# Variants of an antibody Fv against an ABC-type transport auxiliary lipoprotein component

The target was an ABC-type transport auxiliary lipoprotein component domain-containing protein from the PVC group.

Target sequence: MKRIPAAAAALLLLFAAGCANYRLGSMLPDDVRTVYVPTCRNQTPEPLIEQDVTRAILSQIQMDGSLRVAAEDAADVVLEITLNRFWLDPVAYESGSASTANQYRMSIKASFVLYRHADRSVVAESPSVTGWHDFDFAGDMTSSKAVALRPAAEDLGRRIVSQIVQYWP

Starting Fv, with heavy (HC) and light (LC) chains each numbered sequentially: VH: QLQLQESGPGLVKPSETLTLTCTVSGGSISSGSYEWVWIRQPPGKGLEWIGHITSGGTANYNPSLKSRVTVSVDTSKNQFSLKLNSVAATDTALYYCARDLDPNTPFALGIWGQGTLVTVSS VL: QSALTQPASVSGSPGQSITISCTGTSSDVAFLHSISWYQQHPGKAPELMIYKVSKRPSGVSDRFSGSKSGNTASLTISGLQAEDEADYYCSSGTDYGEPVFGGGTKLTVL

A model of the two together, with the target as the first chain:
């Protein structure tokens, strides 16, 4: 029976340990695993968007997987999000008309603070992050906006999560 | 009619702190969801965004200046202010305050002050 | 260097139309957000001429128009007049929600 050389076994153990530690140590501090996300504070003139935006952001947190959503009393950190601006930009126009837009960009600008529940120390923050989604104007702006809100909020959530996981060197 | 007026020193020594104040008249700084903005223009050069603040106190800064700049708001005095630390000759510029056109139109500065020249010289 | 590139100068004769371009040149402005245009006469504060790509504030002449195609915005001045001689700046929001300005374009009316 041939014995595996000690150097080969040590290299395999170092490689396996490196992969496991690499995942845990490169993204977030060890004490930051679960997050509570209160309903976004809506400081925009656009009414009644905060619940839909909060749900979209939670979906992006769950899809990313770096943080697990938890109740307030069980979470390591709290993510407070404020919606500061909501606006539409024209993106494309009907042929032969300089003033009749047929595609718009919905944009949502937010600020956030991620802080430790226990001592309120800041883990990550940004005064400004923007999510957006381009949508077709189909003759009724109210229904066109309603369709665009979820994708725009999901883009915002994706960008917030990206900034959080990249904030920590 | 809403008007903005910058005030502060015209001459600042190197390494000192520049403080400018923008006084708002003909309207309330706490009214609406506006961003209140500081911009500068070095002599013969283009416009540079310094930072801005909401009446609620959320501030955002140009990354190139972020380590040295603070913007603040005083709603009781109807003013917002710029503090720029550790100034150098490259901070010599015409400084403007401005406001958004309306709450639904970010990055569109509809109202400007007249500007104030600040020279950094020993 | 500016994230928004404008020509350094343009010129035109009275009555002609001219166009000033503004192009996003960095990853931070790969998608132009909320394009605005400002006119600045010597010794004066900038004045907003166009916002949201193509809209004019109250009091701005309809000789000024804006458009966008892809990553390039344009300001067009029709019926050029001597008073249009000024510096023109574009601005956009970045992907991070921050305003940036173009380097400016000097318009000369011949």
């Amino acid at each position: 029976m041939k014995r595996i050389p000690a150097a080969a076994a040590a290299l395999l153990l170092l490689f396996a340990a490196g992969c496991a530690n690499y995942r845990l140590g490169s993204m977030l501090p060890d004490d930051v695993r679960t997050v509570y996300v209160p309903t976004c504070r809506n400081q925009t003139p656009e009414p009644l968007i905060e619940q839909d935006v909060t749900r979209a952001i939670l979906s992006q947190i769950q899809m990313d997987g770096s943080l697990r959503v938890a109740a307030e009393d069980a979470a390591d950190v709290v993510l407070e999000i404020t919606l500061n601006r909501f606006w539409l930009d024209p993106v494309a126009y009907e042929s032969g008309s300089a003033s009749t837009a047929n595609q718009y960009r919905m944009s949502i600008k937010a600020s956030f603070v991620l802080y430790r529940h226990a001592d309120r120390s800041v883990v990550a923050e940004s005064p400004s992050v923007t999510g957006w989604h381009d949508f077709d104007f189909a003759g009724d702006m109210t229904s066109s906006k309603a369709v665009a809100l979820r994708p725009a909020a999901e883009d915002l959530g994706r960008r917030i999560v990206s900034q959080i996981v990249q904030y920590w060197p | 009619q809403l008007q903005l007026q910058e005030s502060g020193p015209g001459l600042v020594k190197p390494s000192e702190t520049l403080t400018l104040t923008c006084t708002v008249s003909g309207g309330s700084i706490s009214s609406g969801s506006y961003e209140w903005v500081w911009i500068r223009q070095p002599p013969g050069k283009g416009l540079e965004w310094i930072g801005h603040i909401t009446s609620g106190g959320t501030a955002n800064y140009n990354p190139s200046l972020k380590s040295r700049v603070t913007v603040s708001v005083d709603t009781s005095k109807n003013q917002f202010s710029l503090k720029l630390n550790s100034v150098a000759a490259t901070d010599t510029a015409l400084y403007y305050c401005a406001r958004d056109l309306d709450p639904n139109t970010p990055f569109a500065l509809g109202i400007w002050g007249q500007g104030t020249l600040v020279t950094v010289s020993s | 260097q500016s994230a928004l590139t404008q020509p350094a100068s343009v010129s035109g004769s009275p009555g002609q139309s001219i166009t000033i371009s503004c192009t996003g040149t960095s990853s931070d402005v790969a998608f132009l957000h909320s394009i605005s245009w400002y006119q600045q006469h010597p010794g004066k504060a900038p004045e907003l001429m166009i916002y949201k790509v193509s809209k004019r504030p109250s009091g701005v002449s309809d000789r000024f128009s804006g458009s966008k195609s892809g990553n390039t915005a344009s300001l067009t001045i029709s019926g050029l007049q001597a008073e249009d001689e000024a510096d023109y700046y574009c601005s956009s929001g970045t992907d991070y929600g921050e305003p940036v300005f173009g380097g400016g374009t000097k318009l000369t009316v011949l």

All structures and effects on binding were computed rather than measured.

## 1. LC Ser34Trp

LC Ser34, in CDR-L1, hydrogen-bonded to target Trp87 and Asp89. Tryptophan rendered the binder far less potent in the prediction. The variant could not be placed reliably on the target, possibly because the indole was too large for this site.

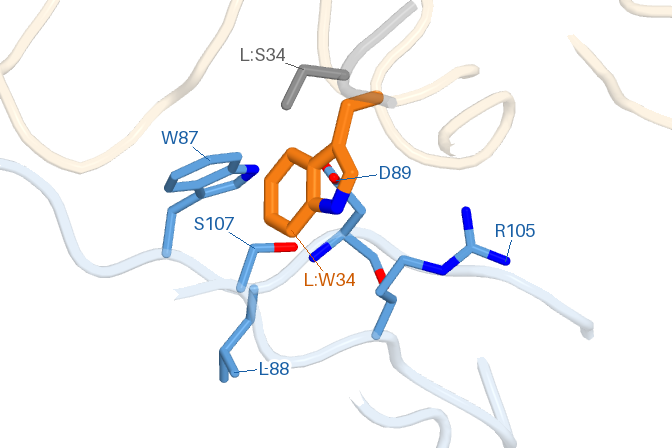
LC Ser34Trp near target Trp87 and Asp89, with the old side chain gray, the new one orange and target residues blue. Here and below, any dashes link polar atoms that lie close in one sampled model; a bond that most other predictions lack is treated as absent in the text.

## 2. LC Ser34Tyr

The same serine, bonded to target Trp87 and Asp89, was changed to tyrosine. Predicted binding dropped sharply. No dependable complex emerged, suggesting that retaining a hydroxyl did not make up for the added bulk.

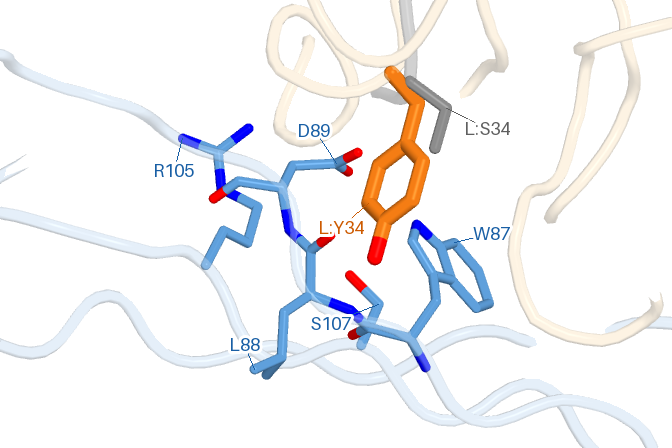
LC Ser34Tyr near target Trp87, Leu88 and Asp89.

## 3. HC Ala59Phe

HC Ala59, in CDR-H2, only grazed target Pro127. For phenylalanine, the computed call was much worse. The binding mode became uncertain, which alanine's marginal contact did not explain.

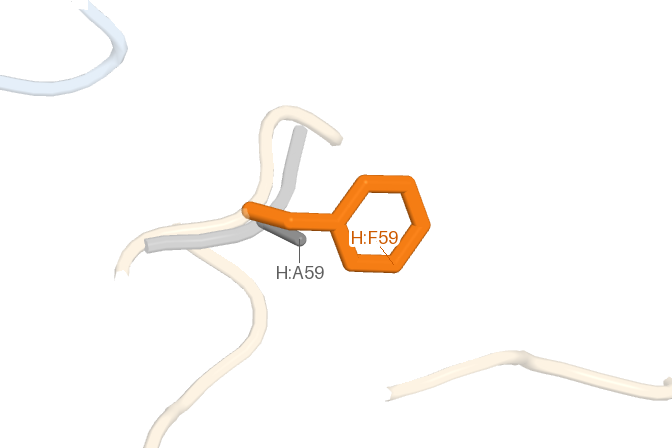
HC Ala59Phe, with no target residue near enough to be drawn.

## 4. HC Asp100Tyr + HC Pro106Phe

In CDR-H3, HC Asp100 formed a salt bridge with target Arg85, and HC Pro106 rested against target Trp87. With both replaced by aromatics, modelled binding worsened greatly. No reliable arrangement was found. Loss of the charge or of proline's constraint on the loop could have been responsible, but neither change was tested alone.

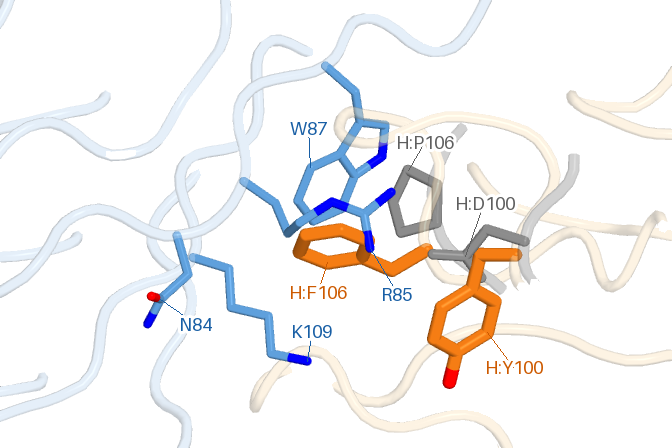
HC Asp100Tyr + HC Pro106Phe near target Arg85 and Trp87.

## 5. HC Thr105Glu

HC Thr105, in CDR-H3, lay at the fringe of target Arg85. Glutamate left the binder's predicted potency about the same and was not retained. It too only brushed the arginine, and the absence of a salt bridge may explain the lack of benefit. Elsewhere, LC Phe31 gained packing against target Asp89 and Val91.

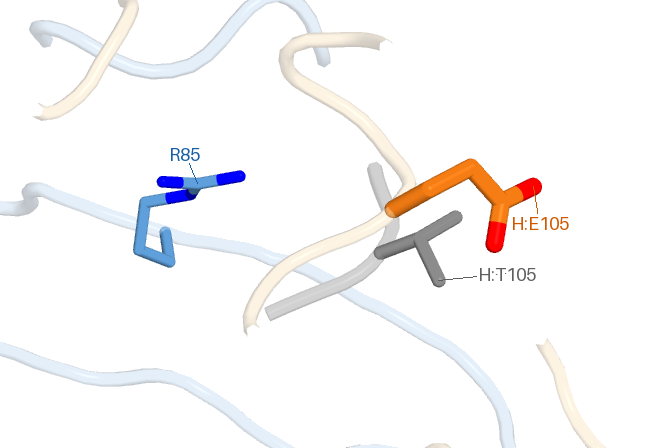
HC Thr105Glu beside target Arg85.

## 6. LC Gly97Ala

LC Gly97, in CDR-L3, hydrogen-bonded through its backbone to target Lys109. Given alanine, expected binding fell steeply. The complex was poorly defined. The bond may have depended on a backbone conformation or close approach that a methyl group disfavored.

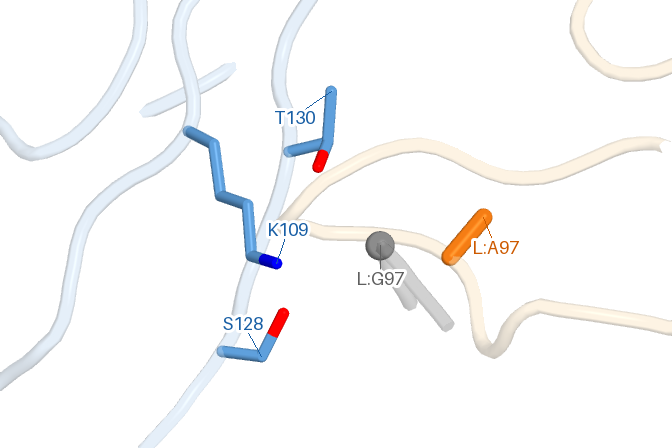
LC Gly97Ala near target Lys109, Ser128 and Thr130.

## 7. LC Leu32Phe

LC Leu32, in CDR-L1, made glancing contact with target Arg105. The predicted verdict on phenylalanine was far better, and this variant replaced the start as the parent sequence. The ring likewise only skimmed Arg105, while HC His52 lost its hydrogen bond to target Lys109, so the contacts did not account for the gain.

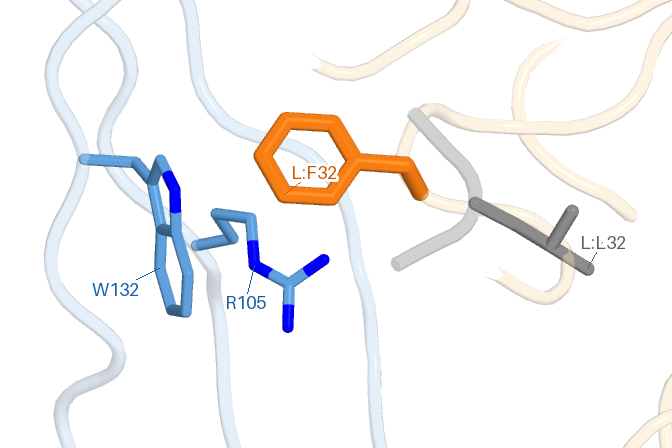
LC Leu32Phe near target Arg105 and Trp132.

## 8. HC Glu35Gln

HC Glu35, in CDR-H1, lay against target Arg85 and formed salt bridges with it and target Lys109. Computed binding with glutamine deteriorated severely. No trustworthy placement remained. Because glutamine is similar in size but neutral, the missing charge was the likely cause.

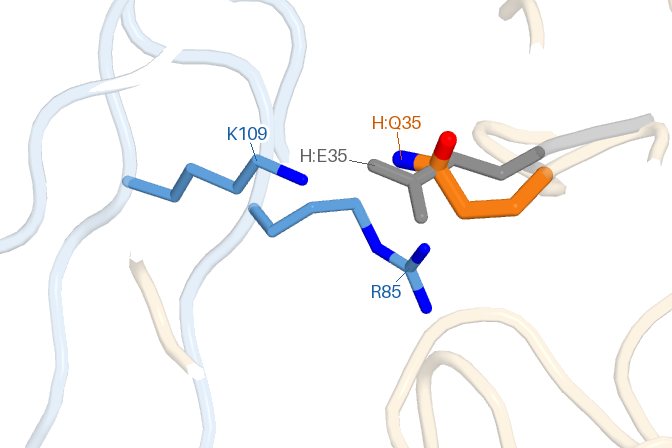
HC Glu35Gln near target Arg85 and Lys109.

## 9. LC His33Phe

LC His33, in CDR-L1, packed against target Asp89 and hydrogen-bonded to it. Phenylalanine was predicted to make the binder far less potent. Its contacts could not be assigned reliably, but a ring without polar atoms would presumably have forfeited the bond to the carboxylate.

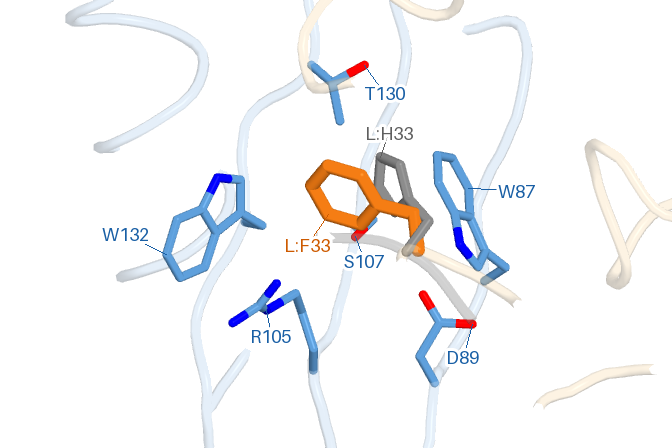
LC His33Phe near target Trp87, Asp89 and Arg105.

## 10. HC His52Tyr

In the parent sequence, HC His52 of CDR-H2 scarcely reached target Lys109. Given tyrosine, modelled binding rose, and the change was carried forward. HC Tyr52 hydrogen-bonded to the lysine, probably because the longer side chain brought an acceptor within range.

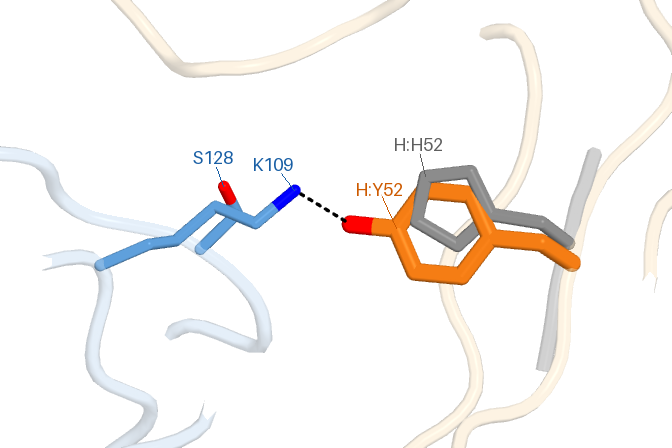
HC His52Tyr near target Lys109 and Ser128.

## 11. LC Ser34Tyr

This change recurred in the updated parent sequence, where LC Ser34 hydrogen-bonded to target Asp89 through both backbone and side chain. The computed call was again far worse. This time the tyrosine packed against and hydrogen-bonded to target Trp87 and Asp89, but LC Lys52 lost its bond to the backbone of target Leu88. Accommodating a large ring apparently disturbed neighboring interactions.

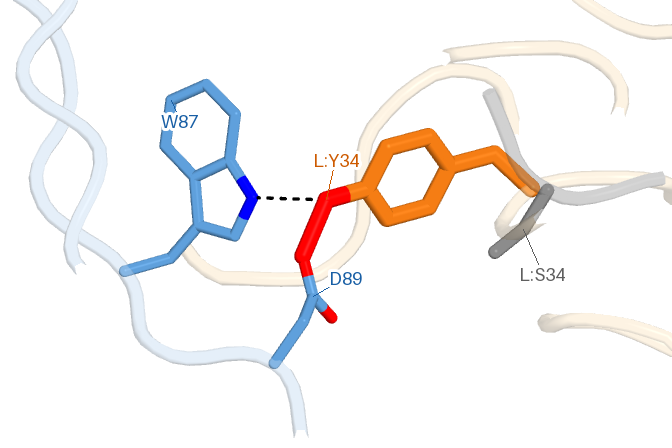
LC Ser34Tyr beside target Trp87 and Asp89.

## 12. LC Phe32Tyr

LC Phe32 by now packed against target Arg105 and Trp132, with a backbone hydrogen bond to the arginine. Predicted binding with tyrosine worsened. The new residue kept no stable contact with the target, suggesting that the added hydroxyl was poorly accommodated where the nonpolar ring had sat.

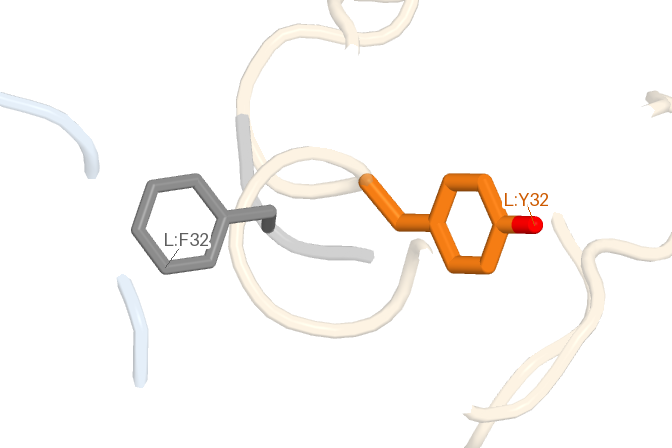
LC Phe32Tyr, with no target residue near enough to be drawn.

## 13. LC His33Glu

LC His33 lay against target Trp87 and Asp89 and hydrogen-bonded to the latter. Glutamate rendered the binder less potent in the model. It contacted target Asp89 and Val91 but lacked the hydrogen bond and the Trp87 packing. As with phenylalanine, loss of a donor was a plausible cause, here perhaps with repulsion between carboxylates.

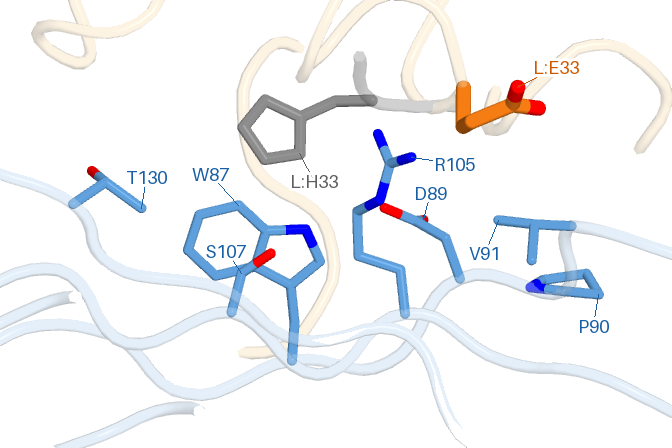
LC His33Glu near target Trp87, Asp89 and Val91.

## 14. LC Asp95Glu + LC Tyr96Arg

In CDR-L3, LC Asp95 lightly touched target Thr130 and Trp132, and the LC Tyr96 backbone hydrogen-bonded to target Ser128. Given both changes, expected binding rose, and the variant became the parent sequence. LC Glu95 packed against target Trp132 and formed a salt bridge with target Arg159, plausibly through its longer reach. The LC Arg96 backbone bonded to target Ser128 and Thr130. The contributions of the two changes were not separated.

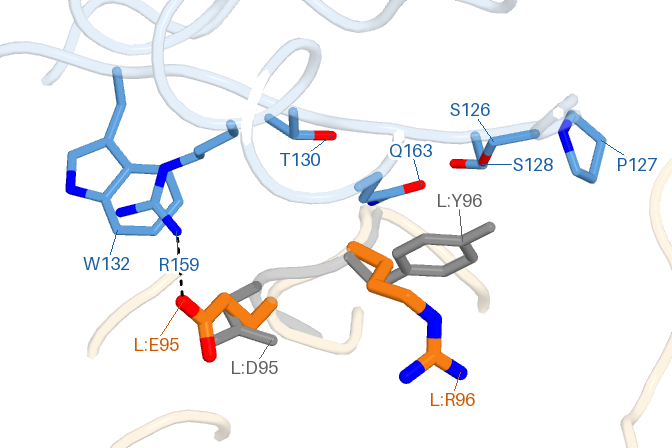
LC Asp95Glu + LC Tyr96Arg near target Ser128, Thr130, Trp132 and Arg159.

## 15. HC Glu35Trp

HC Glu35 still bridged target Arg85 and Lys109. For tryptophan, the prediction was far worse. No well-defined complex resulted. As with glutamine, charge removal was the likely cause, possibly compounded by bulk.

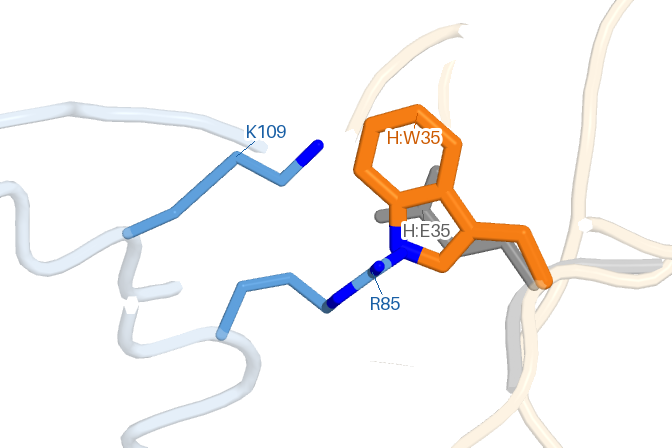
HC Glu35Trp near target Arg85 and Lys109.

## Final design and target preferences

Variant 14 was the best overall, with far better predicted binding than the start and a confidently modelled interface. It carried HC His52Tyr + LC Leu32Phe + LC Asp95Glu + LC Tyr96Arg.

Final sequence: VH: QLQLQESGPGLVKPSETLTLTCTVSGGSISSGSYEWVWIRQPPGKGLEWIGYITSGGTANYNPSLKSRVTVSVDTSKNQFSLKLNSVAATDTALYYCARDLDPNTPFALGIWGQGTLVTVSS VL: QSALTQPASVSGSPGQSITISCTGTSSDVAFFHSISWYQQHPGKAPELMIYKVSKRPSGVSDRFSGSKSGNTASLTISGLQAEDEADYYCSSGTERGEPVFGGGTKLTVL

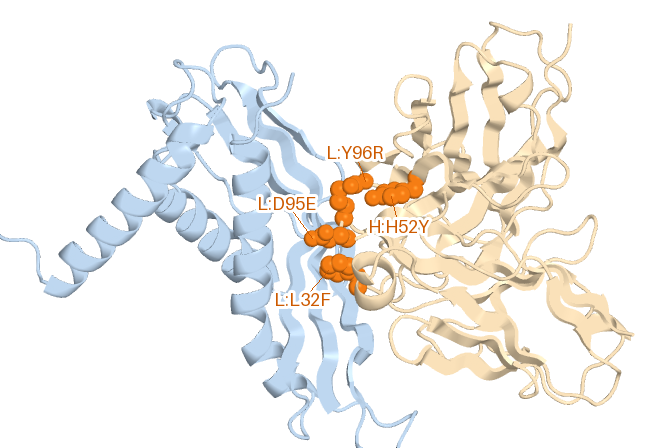
The whole final complex, with the target pale blue, the binder pale orange and side chains differing from the start as orange spheres.

The predictions favored acidic and hydrogen-bonding partners for target Arg85 and Lys109: HC Glu35 for both, HC Tyr52 for the lysine and probably HC Asp100 for the arginine. Around target Asp89, they favored a donor, histidine, at LC 33 and a small polar serine at LC 34, while HC Pro106 and HC Phe107 covered nearby target Trp87. Near target Trp132, they preferred phenylalanine to leucine or tyrosine at LC 32, along with the pair LC Glu95 and LC Arg96, whose glutamate reached target Arg159.

The predictions argued against neutralizing HC Glu35, placing large aromatics at LC 34, at HC 59 or jointly at HC 100 and HC 106, and adding even a methyl group to LC Gly97.